# Designing a minibinder against 7,8-dihydroneopterin aldolase

Target, 7,8-dihydroneopterin aldolase: MDAIIIEGLKVETVIGCFNWERQIIQPLMLDLTIHNDLSRAAESDKLEDTLNYAQICELSAQAIQQAKPELIEHAANLVLQCLFETFPSIEKITITIRKPAIIAEANAVGIRLERTRNNFCARPSE

Starting binder: SRAAFEAAVKRAIQLFNALSSRMSPRDRAESYQLLTNLELNPTLANYRRVYRKVERAKRKIYQ

Predicted starting complex, target first:
């Protein structure tokens, strides 16, 4: 399946459960794989036939920054919700979020979620 | 006094926040660990470890 790939999107935000974390800005690093049919844009060379990559990045960052989540899992869910709602043509998103590690032995801790539109929108958590 | 200690901790966190984007990844990770230790065990010794780390980072940035 065709995909738009965004790698290393830096989102500076309040994130984490510690009281000191609520008082500082930390950099999250996002990778997005956005499954969308790219055949029309590939043939036409027309910007209107693809998704606005700058808008995807901006909306993803804003979704996290406005919510100031405690968990990176929730941050990922907010991005998924925002993108599926804004871009009807997106069929599946894989998102990886990395947060700077508290432990010096690791560079980061991270999570990866993968959701189809059907799994995300049609089947709420039980 | 407890109030004076808590105010000093808050100031150290604010100074760290102002510098953190310009710190090396290693210095930032070490500072996160020291801040966590201070929150979990709020002693003068742990406060001093945070304060010294942040002050050393400040000197590196403005060197």
């Amino acid at each position: 399946m065709d995909a738009i790939i965004i790698e290393g999107l830096k989102v500076e935000t309040v994130i984490g459960c510690f009281n000191w974390e609520r008082q500082i800005i930390q950099p999250l690093m996002l990778d997005l794989t956005i499954h969308n049919d790219l055949s029309r844009a590939a043939e036409s060379d027309k910007l209107e036939d693809t998704l606005n990559y700058a808008q995807i990045c901006e909306l993803s960052a804003q979704a996290i920054q406005q919510a100031k989540p405690e968990l990176i899992e929730h941050a990922a869910n907010l991005v998924l919700q925002c993108l599926f709602e804004t871009f009807p043509s997106i069929e599946k998103i894989t998102i990886t979020i990395r947060k700077p590690a508290i432990i010096a032995e690791a560079n980061a801790v991270g999570i990866r979620l993968e959701r189809t539109r059907n799994n995300f929108c049609a089947r709420p958590s039980e | 006094s407890r109030a004076a200690f808590e105010a000093a901790v808050k100031r150290a966190i604010q100074l760290f926040n102002a510098l953190s984007s310009r710190m090396s990844p290693r210095d930032r990770a070490e500072s996160y660990q020291l801040l966590t230790n201070l929150e979990l065990n709020p002693t003068l010794a742990n406060y001093r470890r945070v304060y010294r780390k942040v002050e050393r980072a400040k000197r590196k940035i403005y060197q």

Every structure and outcome here is a computed prediction, with nothing measured in a lab.

## 1. K10R+N17Y+Y32W

How does K10R+N17Y+Y32W rate against the starting binder, the first parent: helpful, harmful or neutral?

Prediction: Very harmful. The parent's N17 packs against target I24 and hydrogen-bonds to the backbone of I25. Its Y32 rests on target W20, Q26 and P100, while K10 only grazes target Q23. The variant has no reliable placement on the target. Bulkier rings at 17 and 32 may crowd the interface, but no single substitution can be blamed.

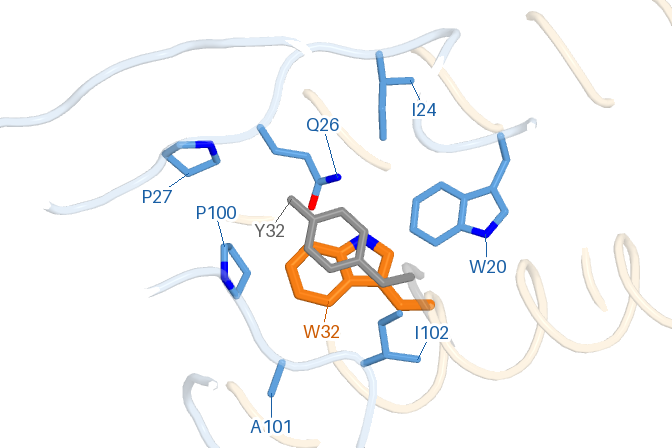
Y32W near target W20, Q26 and P100, with the old side chain in gray, the new one in orange and target residues in blue. Throughout, dashed lines are the polar contacts of just the one model drawn; only those that persist from model to model count as bonds in the text.

## 2. E55M

Is E55M expected to hold the target more firmly than the parent does?

Prediction: No, about as firmly. Position 55, on the binder's third helix, makes no lasting target contact as glutamate or methionine. Trading a charge for a hydrophobic side chain seems to matter little here, and the parent stays.

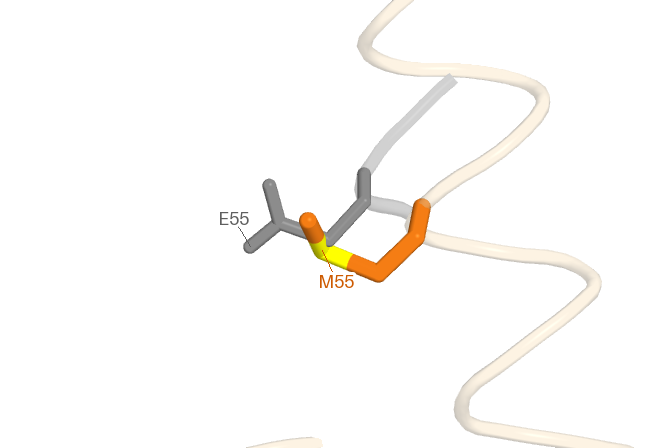
E55M, with no target residue close enough to draw.

## 3. N17Q+Y32H

Is N17Q+Y32H expected to keep, gain or lose binding?

Prediction: Likely to lose binding. Binder Q17 preserves asparagine's contacts with target I24 and the I25 backbone. Binder H32 still touches target W20 and P100, gives up Q26, and adds packing on I102 and a hydrogen bond to the A101 backbone. These contacts do not explain the decline, and neither substitution is kept.

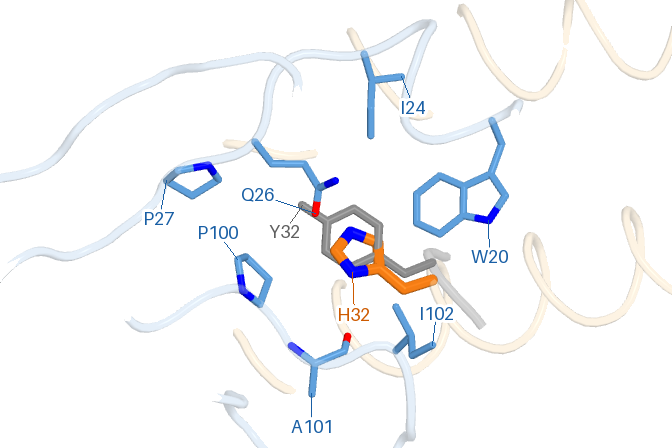
Y32H among target W20, Q26, P100, A101 and I102.

## 4. N17F

Does N17F help, hurt or make no difference?

Prediction: It hurts badly, leaving no convincing bound structure. Phenylalanine could in principle pack on target I24, but its side chain cannot hydrogen-bond to the I25 backbone. Asparagine and glutamine both make that bond, so this spot on the first helix probably suits an amide better than a large ring.

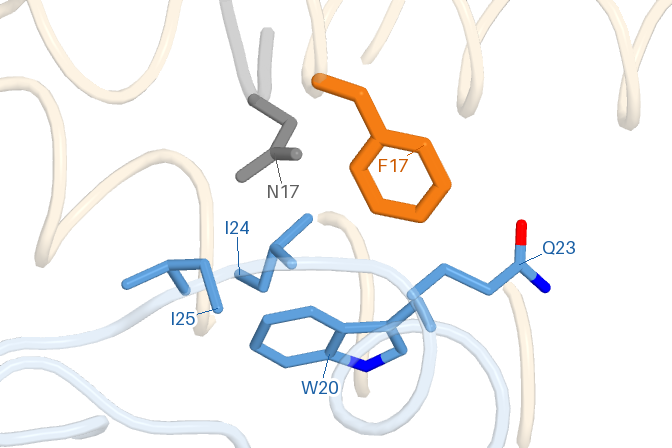
N17F beside target Q23, I24 and I25.

## 5. R28K

Should R28K give a firmer predicted hold on the target?

Prediction: No, a far weaker one. Binder R28, on the second helix, only brushes target P27, yet with lysine the complex becomes uncertain. The positive charge is preserved, so arginine's reach or its broad hydrogen-bonding tip may matter. The parent's slight contact does not account for so large an effect.

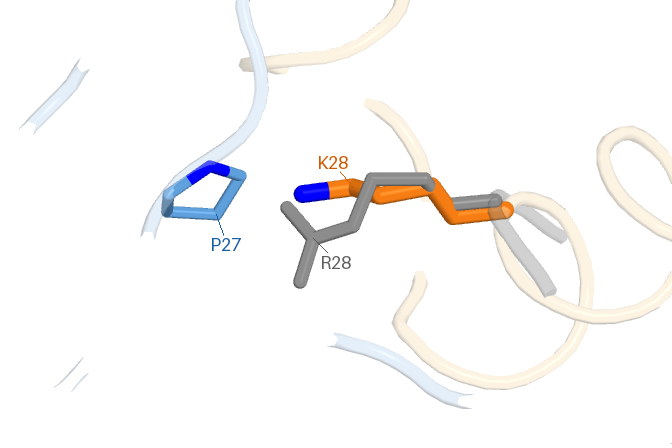
R28K near target P27.

## 6. N17F+E39D

With N17F+E39D, is binding expected to hold steady, rise or fall?

Prediction: Likely to fall sharply, with no dependable binding arrangement. The parent's E39 packs on target F18, N19 and W20 and hydrogen-bonds to the backbone of the latter two. Aspartate is one carbon shorter and might not reach. However, N17F is very damaging alone, so this variant says little about E39D.

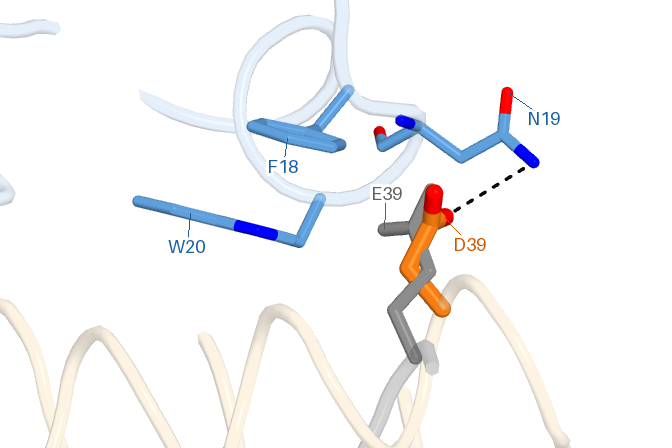
E39D next to target F18, N19 and W20.

## 7. A29L

Would you rate A29L as helpful, harmful or neutral?

Prediction: Very harmful. Binder A29 lightly touches target A101 and I102, and the leucine variant finds no clear position on the target. A light contact need not mean spare room: alanine's small methyl group may be what lets the second helix approach this target loop.

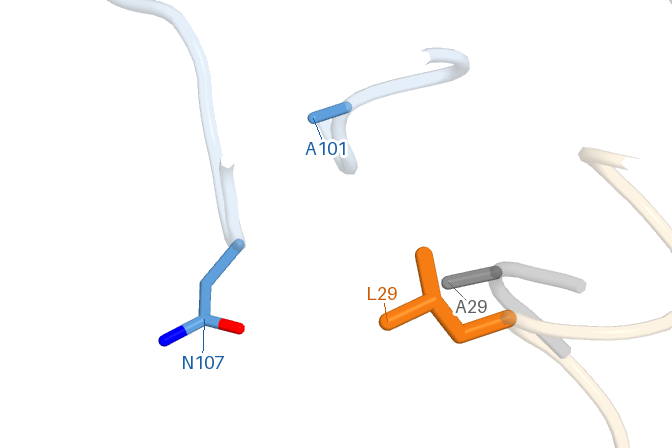
A29L near target A101 and N107.

## 8. N41A+Y51R

Is the target expected to be bound more firmly with N41A+Y51R?

Prediction: Yes, more firmly. Neither binder position, 41 in a loop or 51 on the third helix, makes steady target contact before or after. Elsewhere, binder Y32 gains packing on target I102. The effect may be indirect, through the binder's shape or charge, and cannot be assigned to either substitution. This variant becomes the parent.

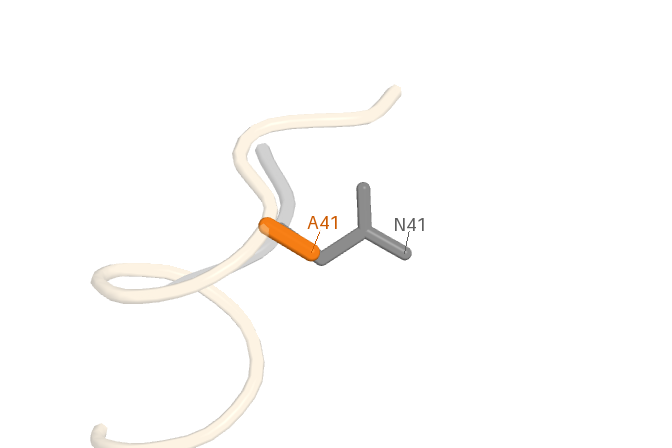
N41A, with no target residue within drawing range.

## 9. Q33F+L35S+E39H

Should we expect Q33F+L35S+E39H to keep, gain or lose binding?

Prediction: Likely to lose a great deal, with no trustworthy complex emerging. In the parent, Q33 skims target I102 and A104, L35 packs on target W20, and E39 bonds to the N19 and W20 backbone. Serine offers little hydrophobic surface, and histidine lacks glutamate's carboxylate. Either could undermine the hold around W20, though the added bulk at 33 may also contribute.

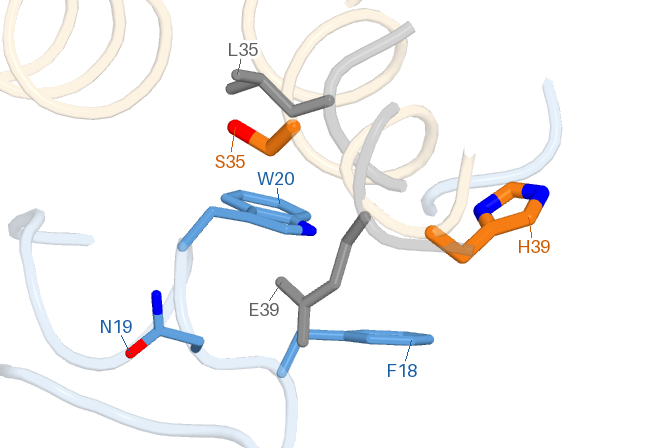
E39H and L35S, overlaid on the parent's pose, near target F18, N19 and W20.

## 10. I13V+L35H+E39Q

Does I13V+L35H+E39Q help, hurt or leave things unchanged?

Prediction: It hurts severely, and the binder's placement becomes unreliable. The parent's I13, L35 and E39 all touch target W20, and I13 also meets Q23. Valine shortens one hydrophobic contact, histidine makes another more polar, and glutamine removes a charge suited to backbone NH groups. The tryptophan's surroundings may be sensitive, but these effects cannot be separated.

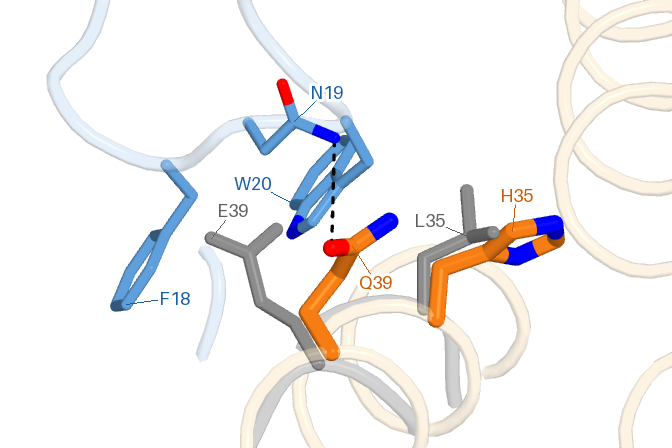
E39Q and L35H beside target F18, N19 and W20.

## 11. Y32A

Does Y32A bind more firmly than the parent in the model?

Prediction: Yes, more firmly. Binder A32 keeps contact with target W20 and I102 but loses Q26 and P100. Other binder residues gain: Q14 hydrogen-bonds to the target Q23 backbone, F16 packs on target W20, and R28 hydrogen-bonds to target Q26. Removing the ring may let the helices settle differently in this parent. The variant is carried forward.

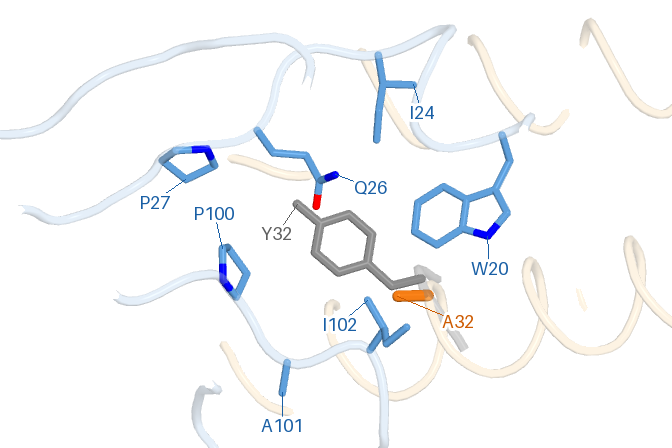
Y32A among target W20, Q26, P100 and I102.

## 12. T36I

Is T36I expected to preserve, strengthen or weaken binding?

Prediction: Likely to weaken it. Binder T36 packs on target F18 and hydrogen-bonds to W20. Isoleucine gives up that bond and packs on target F18, W20 and I102. Binder R26 also gains contact with target A104, and binder A29 with I102 and I103. With alanine at 32, the extra packing apparently does not repay the lost bond, and the parent stays.

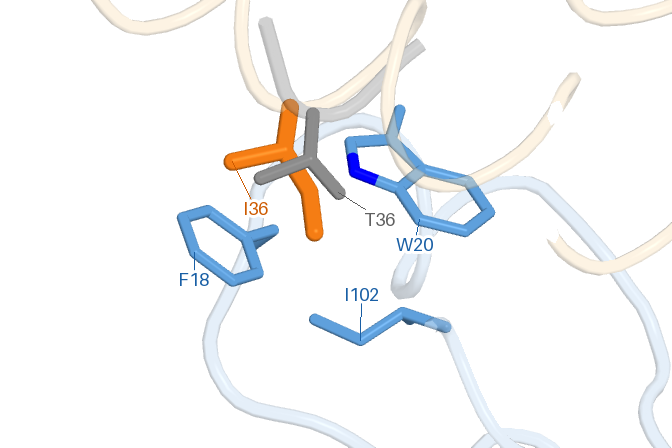
T36I near target F18, W20 and I102.

## 13. A32Y+T36I+V54I

How does A32Y+T36I+V54I rate: helpful, harmful or neutral?

Prediction: Helpful. Like alanine, the restored Y32 touches target W20 and I102, but it also packs on E21 and hydrogen-bonds to E21 and K99. Binder I36 packs on target F18 and W20 without threonine's hydrogen bond. Binder R28 trades packing on target P100 for A101 and bonds to the backbone of both. Position 54, on the third helix, stays out of steady contact.

Since T36I alone hurts and Y32A helps earlier, these positions seem to depend on their context. Tyrosine's new polar contacts may compensate for the missing threonine bond, though a role for V54I cannot be excluded. All three substitutions enter the new parent.

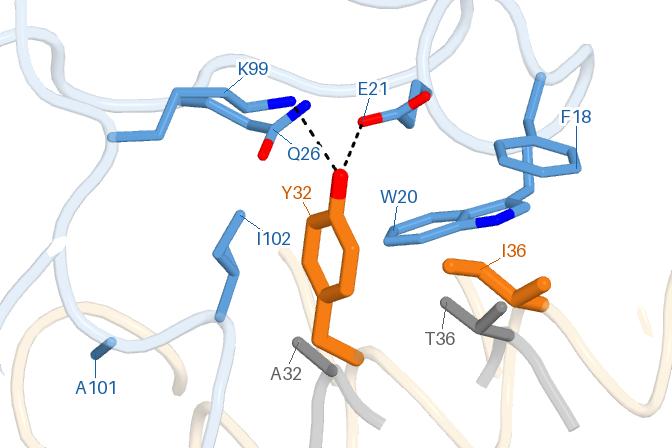
A32Y and T36I with target F18, W20, E21, K99 and I102.

## 14. Q33K+I36L+E39D

Is a firmer hold on the target predicted for Q33K+I36L+E39D?

Prediction: No, a much weaker one, with no well-defined complex. The parent's Q33 now hydrogen-bonds to the target I102 backbone, I36 packs on target F18 and W20, and E39 bonds to the N19 and W20 backbone. Lysine replaces an amide with a charge, leucine moves a branch, and aspartate shortens the reach. Any of these could disturb the fit.

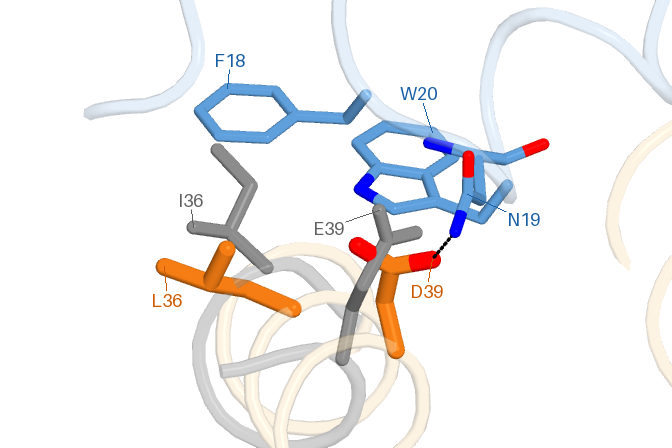
E39D and I36L next to target F18, N19 and W20.

## 15. P25L+Y32N+I36E

Is P25L+Y32N+I36E expected to retain, gain or lose binding?

Prediction: Likely to lose heavily, and no credible bound structure appears. Asparagine is probably too short to reproduce binder Y32's bonds to target E21 and K99. Glutamate at 36 would put a charge against the aromatic target residues F18 and W20, a plausible penalty. Binder P25 hardly meets target A101, but replacing it may alter the start of the second helix. The individual costs are unknown.

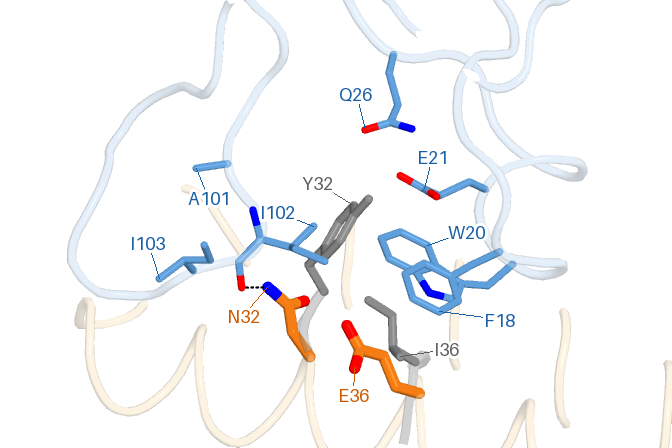
Y32N and I36E among target F18, W20, E21 and I102.

## 16. R28Y

Is R28Y a help, a harm or neither?

Prediction: A large harm. Binder Y28 packs on target A101 and I102 but loses arginine's hydrogen bonds to the P100 and A101 backbone. Neighboring binder A29 also loses its packing on A101. Arginine can donate to several backbone carbonyls at once, which may explain why neither tyrosine nor lysine replaces it well.

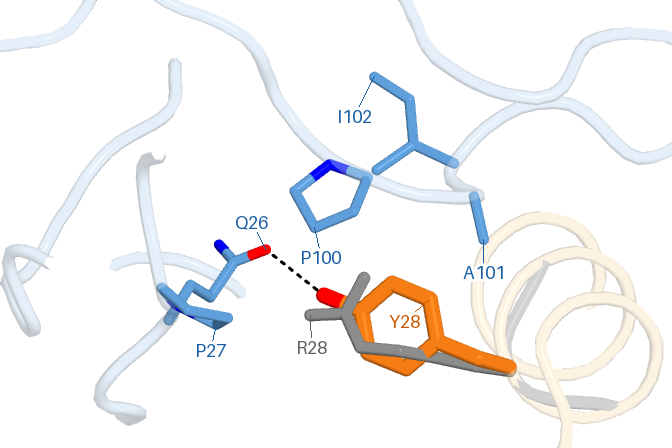
R28Y beside target P100, A101 and I102.

## 17. A29I

Would A29I be expected to bind more firmly than the parent?

Prediction: No, far less firmly, with the binder's position left uncertain. The parent's A29 nestles against target A101, I102, I103 and A104, close enough for its own backbone to hydrogen-bond to that of A101. Like leucine, isoleucine is probably too bulky for such a close approach.

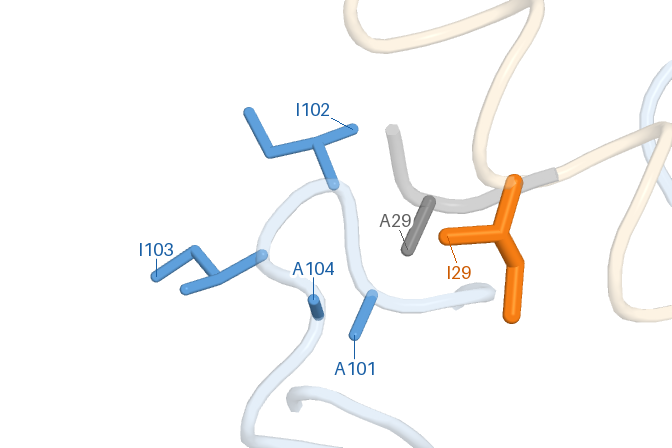
A29I against target A101, I102, I103 and A104.

## 18. I13V+F16M

With I13V+F16M, is binding expected to be kept, gained or lost?

Prediction: Likely to be largely lost, with no reliable complex. On the binder's first helix, I13 packs on target W20 and Q23, and F16 on target W20 and I24. Both replacements remain hydrophobic, but valine is shorter and methionine lacks a flat, rigid ring. Shape probably matters here, although neither substitution is tested alone.

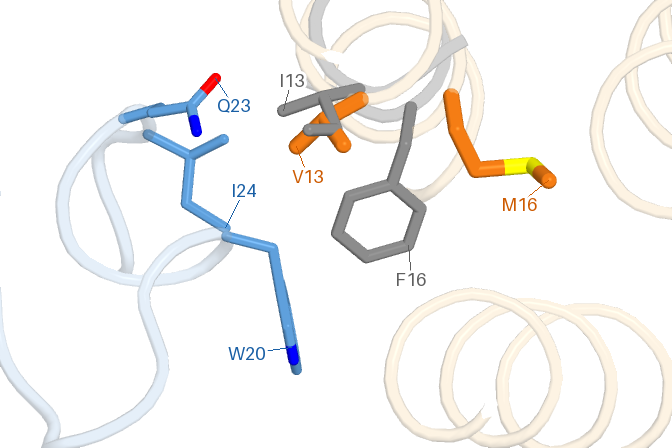
I13V and F16M near target W20, Q23 and I24.

## What the predictions favor

Variant 13 is the best design, with a confidently modelled interface and a far better predicted result than the start. It carries T36I+N41A+Y51R+V54I, with tyrosine back at 32.

Final binder: SRAAFEAAVKRAIQLFNALSSRMSPRDRAESYQLLINLELAPTLANYRRVRRKIERAKRKIYQ

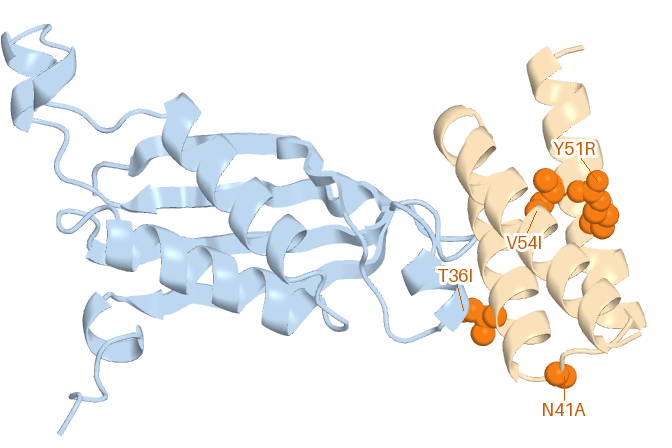
The final complex, with the target in pale blue, the binder in pale orange and side chains that differ from the start as orange spheres.

The predictions favor a well-fitted hydrophobic surface around target W20, built from binder I13, F16, Y32, L35 and I36, with I36 and L40 also covering target F18. Positions 32 and 36 are best chosen together: alanine with threonine does well, and tyrosine with isoleucine does better in the presence of V54I.

Around this surface, polar side chains meet the target's backbone. The favored set is an asparagine amide at 17 for target I25, arginine at 28 for P100 and A101, glutamine at 33 for I102, and glutamate at 39 for N19 and W20. Position 29 appears to need a small side chain, such as alanine, against the target loop from A101 to A104.

The clearest things to avoid, each from single substitutions, are bulk at 29, lysine or tyrosine at 28, and phenylalanine at 17. Shortening I13, replacing F16 or Q33, making 35 polar, charging 36 and changing E39 also look risky, but that evidence comes only from combined substitutions.